The binder covers a long helical stretch of its target, the loop leading into it, and a neighbouring patch of strands. The target is the molecular chaperone GrpE, a heat shock protein from Pseudonocardiaceae, and the binder is a 73-residue miniprotein with three helices. Every structure and outcome here is a computed view of the interface, and none comes from an experiment.

Target sequence: MTVTGTYARWRAEARQRRQHREFRIEEPLWGKEERERLRELVTQVSTALAAAERQSATAGTGSGLSESDLATAATALWRARKRLDGADDRAARQAGRLLAMSQESLEAAGVAVQDHDGTLYDSGLALEVLVFQDEPGFTAERVVETVRPSVYLADRRIQMGQVIVGCPVAPGNTEDRNARHH

Starting binder sequence: SLSEEARREMKRAVIRLLAERRGMSPFEVLEEMIRIVEEAYEASRSEGVSLQQALDEFAEILLEQLRRRLARQ

The two are predicted to dock like this:
Amino acid sequence: MTVTGTYARWRAEARQRRQHREFRIEEPLWGKEERERLRELVTQVSTALAAAERQSATAGTGSGLSESDLATAATALWRARKRLDGADDRAARQAGRLLAMSQESLEAAGVAVQDHDGTLYDSGLALEVLVFQDEPGFTAERVVETVRPSVYLADRRIQMGQVIVGCPVAPGNTEDRNARHH
Amino acid sequence: SLSEEARREMKRAVIRLLAERRGMSPFEVLEEMIRIVEEAYEASRSEGVSLQQALDEFAEILLEQLRRRLARQ
Repeated sequence: MTVTGTYARWRAEARQRRQHREFRIEEPLWGKEERERLRELVTQVSTALAAAERQSATAGTGSGLSESDLATAATALWRARKRLDGADDRAARQAGRLLAMSQESLEAAGVAVQDHDGTLYDSGLALEVLVFQDEPGFTAERVVETVRPSVYLADRRIQMGQVIVGCPVAPGNTEDRNARHH
Repeated sequence: SLSEEARREMKRAVIRLLAERRGMSPFEVLEEMIRIVEEAYEASRSEGVSLQQALDEFAEILLEQLRRRLARQ
């Protein structure tokens, strides 16, 4: 296969797509190789995290109905509500109201979910910081996004929240100079 | 390669994905991965970044963040 042959194939494919625009089947942006790579990554992540979660659960062996399962369910509810927040679609608003009723029921049963968005961050808070990132305009460390909420059962924390914290950007050159010296 | 801003946004999205994946099906995880790469690609098209380049940087960031997350165990 020569460079000329490859070019001719590319040109023929481009011509075909233009001639069939009105009736053509839309080709996916992602080819077979890219999709397979993503599927492999999904598998790697799922396997590694599942193994780590089994080790954590084994080390913290509990009895009966798992508090971890309760926290997982409460988190899923919170996440669904957050994704529906602000939606204009009537179906999404109705689903959001049903999810809010479910969360109210959990709260009545003593399961509280805490969203940390926008709160001041202090290293004494019981939060897992996944990343500290520079945020222009910040004057103090503050939670930019709650990735996983804190969950409480009867005022006892059964899930530690996970957050992204924004830090004030120091004016330029001092940190850049320090980074270069290290 | 991706711009510094596009790379930062991709990393933020990857961290979120790893934290949220427990409540997602494999199909939902795949769709989210596609969305993350497509956003980085579209943000970087004018600078000549290809989809393959965006996917390669995504994979590097994902596996690095996975590695860091597991090291906390």

Each mutant makes one replacement in the running best, which is initially the starting binder.

## Val37 to Ser

Val37, on the binder's second helix, rests against target Trp30. Serine here is predicted to diminish binding sharply, and no reliable bound arrangement emerges. The tryptophan ring probably needs a nonpolar partner, which a small hydroxyl-bearing side chain cannot supply.

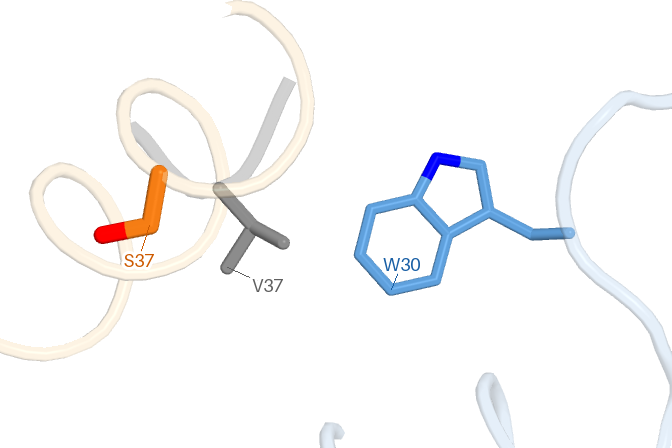
Val37 to Ser, overlaid on the earlier pose beside target Trp30, with the old side chain gray, the new one orange and target residues blue. Here and below, any dashes link polar atoms that lie close in one sampled model; the discussion ignores those that don't recur across predictions.

## Leu55 to Met

On the third helix, binder Leu55 sits among target Trp30, Glu34, Arg37 and Leu38. The methionine mutant ranks worse, and its placement is uncertain. Both residues are hydrophobic, so leucine's compact, branched shape may be what suits this site.

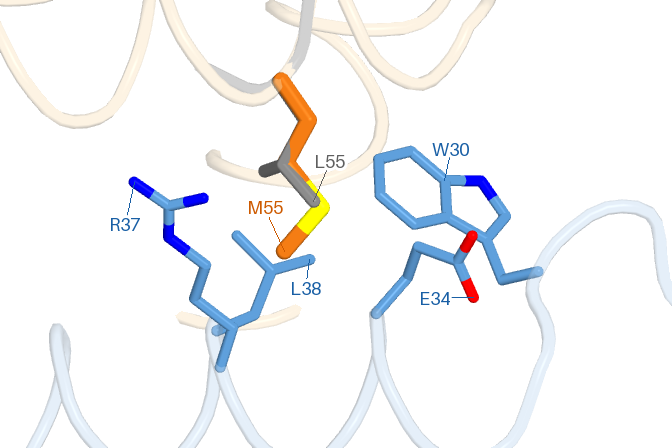
Leu55 to Met, overlaid on the earlier pose among target Trp30, Glu34, Arg37 and Leu38.

## Leu30 to Arg

Binder Leu30, on the second helix, lies against target Leu38 and Val42. Arginine is expected to reduce affinity greatly. The mutant has no dependable pose, plausibly because a charge is costly to bury against these nonpolar side chains.

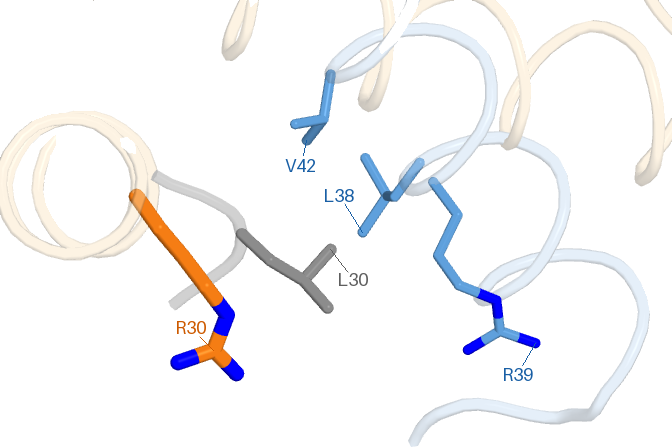
Leu30 to Arg, overlaid on the earlier pose near target Leu38, Arg39 and Val42.

## Arg21 to Tyr

Arg21, on the binder's first helix, leans on target Val45 and Leu49. With tyrosine, the design ranks far better and becomes the running best. The ring keeps both contacts and adds target Ser46. Elsewhere, binder Ile15 gains target Val147 and Ile164, while binder Arg69 reaches target Leu49. An aromatic ring likely covers this mostly nonpolar helix face better than a flexible, charged chain.

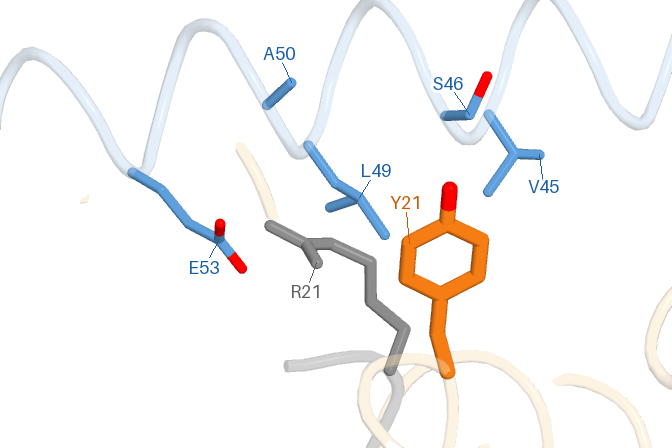
Arg21 to Tyr, with target Val45, Ser46, Leu49, Ala50 and Glu53.

## Glu39 to Asp

Binder Glu39, on the second helix, has no consistent partner on the target. Shortening it to aspartate leaves the ranking essentially unchanged, and the replacement is not kept. Asp39 only grazes target Arg21, which suggests a peripheral position where either acid serves.

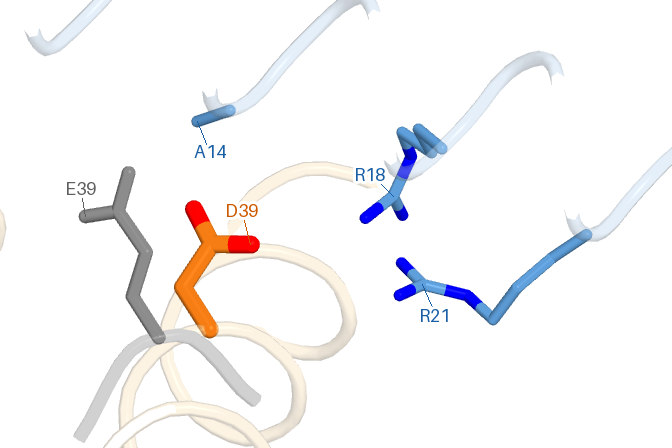
Glu39 to Asp, with target Ala14, Arg18 and Arg21.

## Ala59 to Leu

Ala59, on the binder's third helix, lightly brushes target Arg37 and Leu41. A large drop in affinity is expected with leucine, and the binder cannot be placed with confidence. The helices probably approach too closely here to admit a bigger side chain, so light contact need not mean spare room.

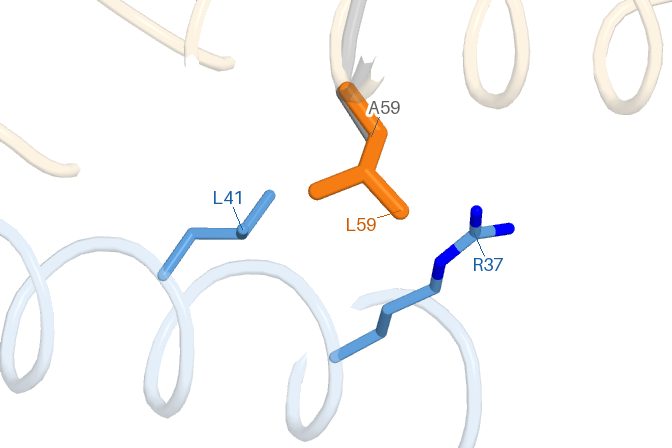
Ala59 to Leu, overlaid on the earlier pose beside target Arg37 and Leu41.

## Leu55 to Arg

In the running best, binder Leu55 touches target Glu34, Arg37 and Leu38. Arginine is predicted to diminish binding. It meets target Trp30 and hydrogen-bonds to the backbone of target Leu29, and the binder shifts. Binder Arg8 gains polar links to target Gln133 and Glu135, but binder Leu18, Leu30 and Met33 lose target Val45, Val42 and Leu41, respectively. The long, charged chain apparently fits leucine's site poorly, and the new bonds seem not to repay the lost packing.

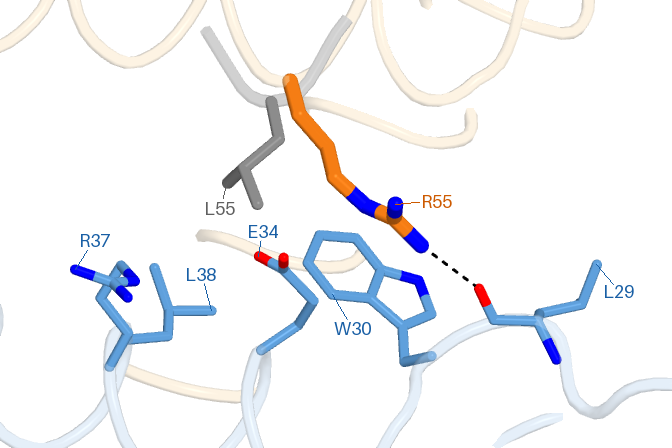
Leu55 to Arg, with target Leu29, Trp30, Glu34, Arg37 and Leu38.

## Gly23 to Leu

Gly23, at the end of the binder's first helix, makes no stable contact with the target. Leucine is expected to enhance affinity and joins Tyr21 in the running best. It only skims target Arg79 and Arg83. Farther away, binder Arg8 gains a backbone hydrogen bond with target Gln133, and binder Lys11 meets target Val131. Leucine's own contacts hardly explain the gain, but replacing a flexible glycine may steady the helix.

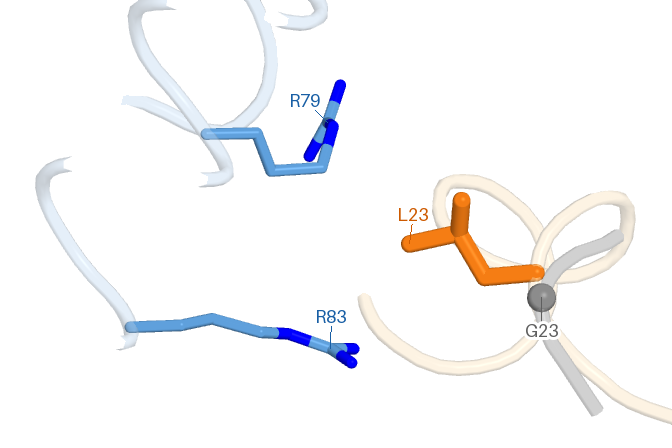
Gly23 to Leu, with target Arg79 and Arg83.

## Glu38 to Thr

Binder Glu38, on the second helix, lies against target Trp30 and hydrogen-bonds to it. The threonine mutant ranks about level with the running best, so glutamate stays. Thr38 keeps the hydrogen bond without the packing, while binder Leu30 gains target Arg39 and binder Gln52 bonds to target Glu34 and Arg37. These changes may simply balance.

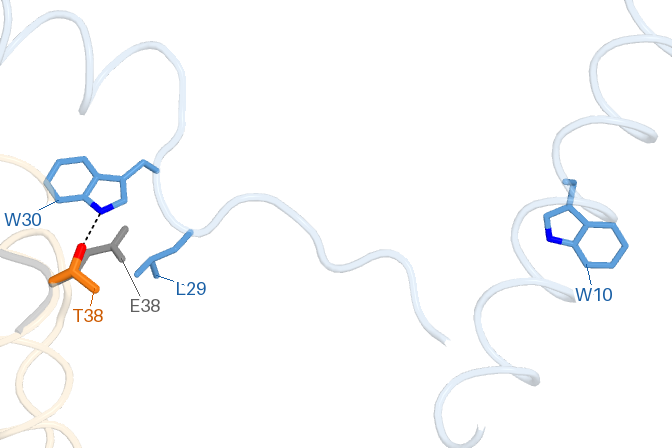
Glu38 to Thr, with target Trp10, Leu29 and Trp30.

## Leu55 to Trp

Binder Leu55 now nestles against target Trp30, Glu34, Arg37 and Leu38. Tryptophan ranks far worse and yields no trustworthy pose. Its double ring is probably too bulky. Together with methionine and arginine, it points to a site that selects for leucine's size and shape.

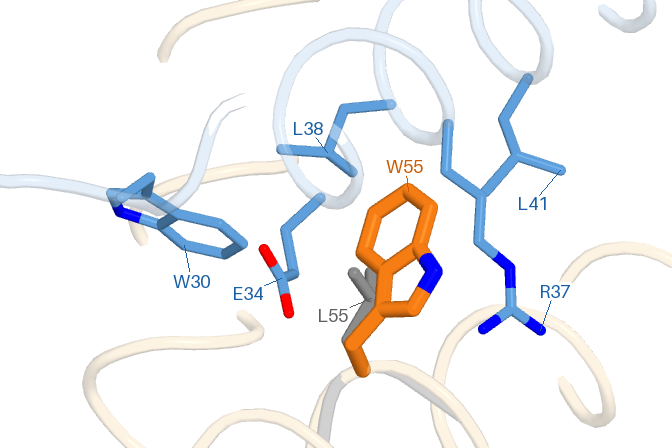
Leu55 to Trp, overlaid on the earlier pose among target Trp30, Glu34, Arg37, Leu38 and Leu41.

## Leu18 to Arg

Leu18, on the binder's first helix, makes only glancing contact with target Val45 and Leu49. Arginine is predicted to diminish binding severely, leaving the bound arrangement unresolved. The likely cause is a charge pushed into nonpolar surroundings, which might also disturb the binder's own packing.

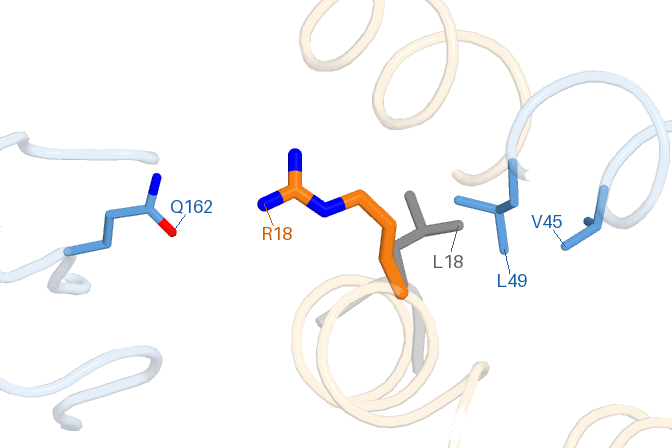
Leu18 to Arg, with target Val45, Leu49 and Gln162.

## Arg22 to Ser

Binder Arg22, on the first helix, lies alongside target Glu53 in a salt bridge. Predicted binding scarcely moves with serine, and the running best stands. Ser22 has no lasting target contact, and binder Arg16 loses its packing against target Glu145. The bridge to Glu53 seems to add little, as is common when water competes for charged groups.

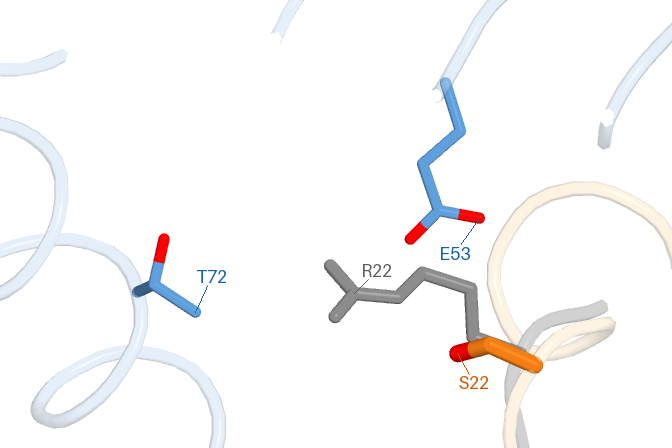
Arg22 to Ser, with target Glu53 and Thr72.

## Glu20 to Trp

Glu20, also on the binder's first helix, rests on target Arg79 and forms salt bridges with both Arg79 and Arg83. Tryptophan is expected to reduce affinity. Its ring contacts both arginines but cannot offset their charge, and binder Lys11 loses target Val131. This basic patch appears to prefer an acid.

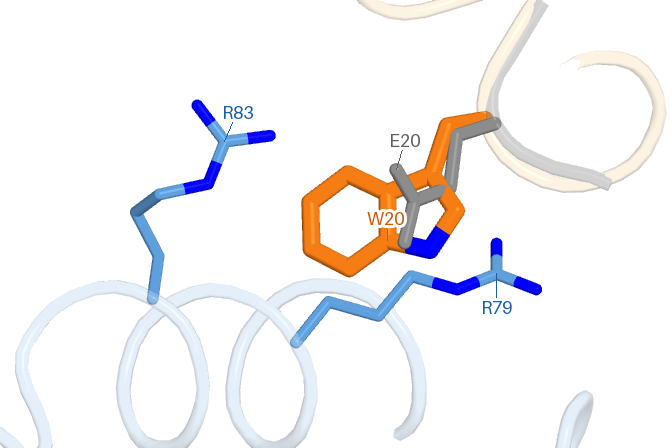
Glu20 to Trp, with target Arg79 and Arg83.

## Glu64 to Tyr

Binder Glu64, on the third helix, has no regular contact with the target. The tyrosine mutant ranks worse, although it reaches His182 at the target's terminus. The contacts do not explain the loss.

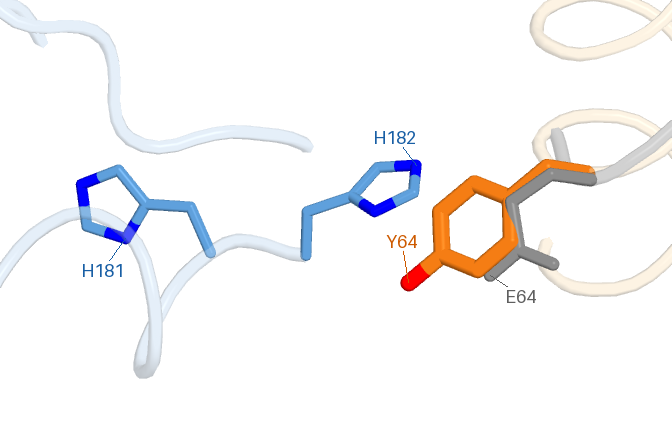
Glu64 to Tyr, with target His181 and His182.

## Arg72 to Phe

Near the end of the third helix, binder Arg72 touches target Glu128 and Leu130, forming a salt bridge with the glutamate. Predicted binding diminishes with phenylalanine. The ring retains both neighbours, but the bridge disappears and binder Arg12 loses target Ile164. Charge pairing probably matters at this spot.

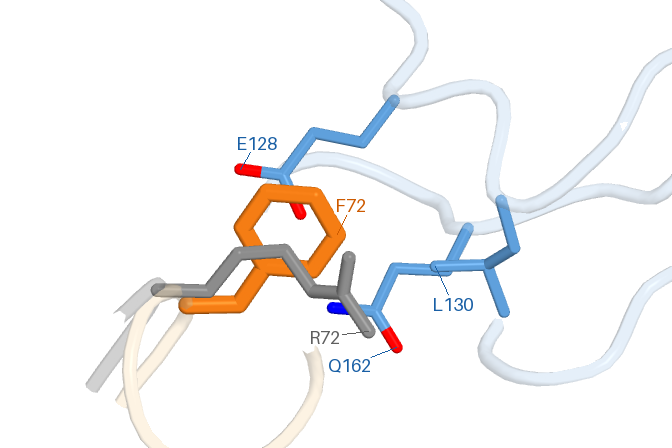
Arg72 to Phe, with target Glu128, Leu130 and Gln162.

## Lys11 to Gln

Lys11, on the binder's first helix, lies against Val131 in a target strand. Glutamine is predicted to boost binding and is carried into the running best. It preserves that contact and adds a hydrogen bond to target Gln133, while binder Arg12 gains target Val144. The neutral amide, able to both donate and accept hydrogen bonds, likely suits the opposing glutamine.

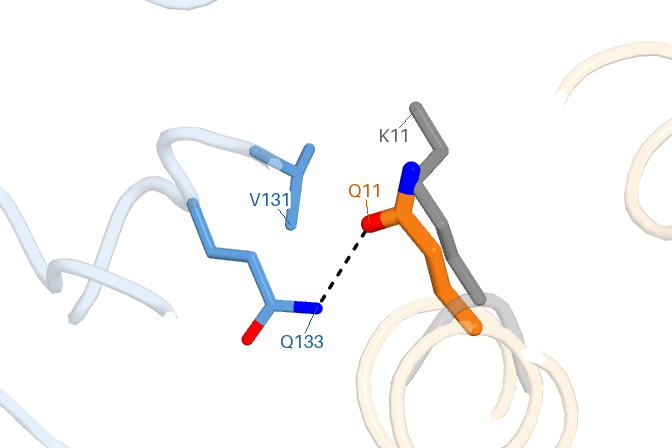
Lys11 to Gln, with target Val131 and Gln133.

## Ile34 to Val

Binder Ile34, on the second helix, contacts target Trp30. Valine makes no appreciable difference to the ranking and is not adopted. It still meets Trp30 and also touches target Trp10, so either branched hydrophobic residue seems adequate.

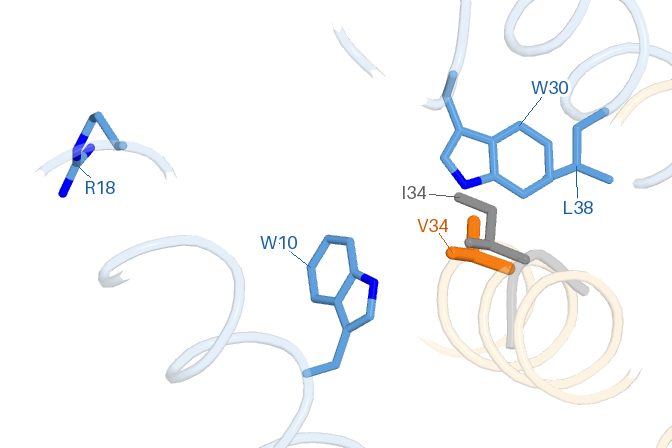
Ile34 to Val, with target Trp10, Arg18, Trp30 and Leu38.

## The design and its interface

The overall best combines Arg21 to Tyr, Gly23 to Leu and Lys11 to Gln, and it ranks far better than the start. Its interface is predicted with confidence and includes a hydrogen bond between binder Tyr21 and target Ser46.

Final binder sequence: SLSEEARREMQRAVIRLLAEYRLMSPFEVLEEMIRIVEEAYEASRSEGVSLQQALDEFAEILLEQLRRRLARQ

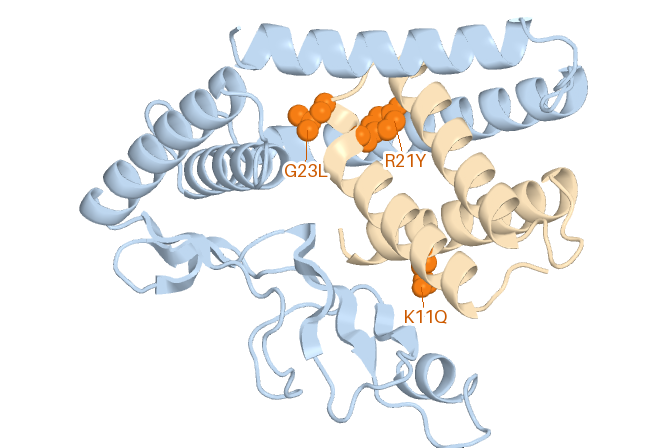
The whole final complex, with the target pale blue, the binder pale orange and the side chains that differ from the start as orange spheres.

The predictions favor closely fitted nonpolar cover over target Trp30 and the helix face from Leu38 to Leu49. On the binder, that means valine at 37, leucine at 18, 30 and 55, a small alanine at 59, and tyrosine at 21. Binder Met33, Phe58, Leu62 and Leu66 line the same face, though no mutant tests them.

Around this core, the predictions favor matched polar partners: binder Glu20 for target Arg79 and Arg83, binder Arg72 for target Glu128, and binder Gln11 for target Gln133. They also prefer leucine to glycine at binder position 23, perhaps for helix stability, while positions 22, 34, 38 and 39 tolerate the replacements tried.

The changes to avoid in the binder, by these predictions, are arginine at 18, 30 or 55, a small polar residue at 37, extra length or bulk at 55 or 59, and aromatic rings in place of the charged residues at 20, 64 and 72.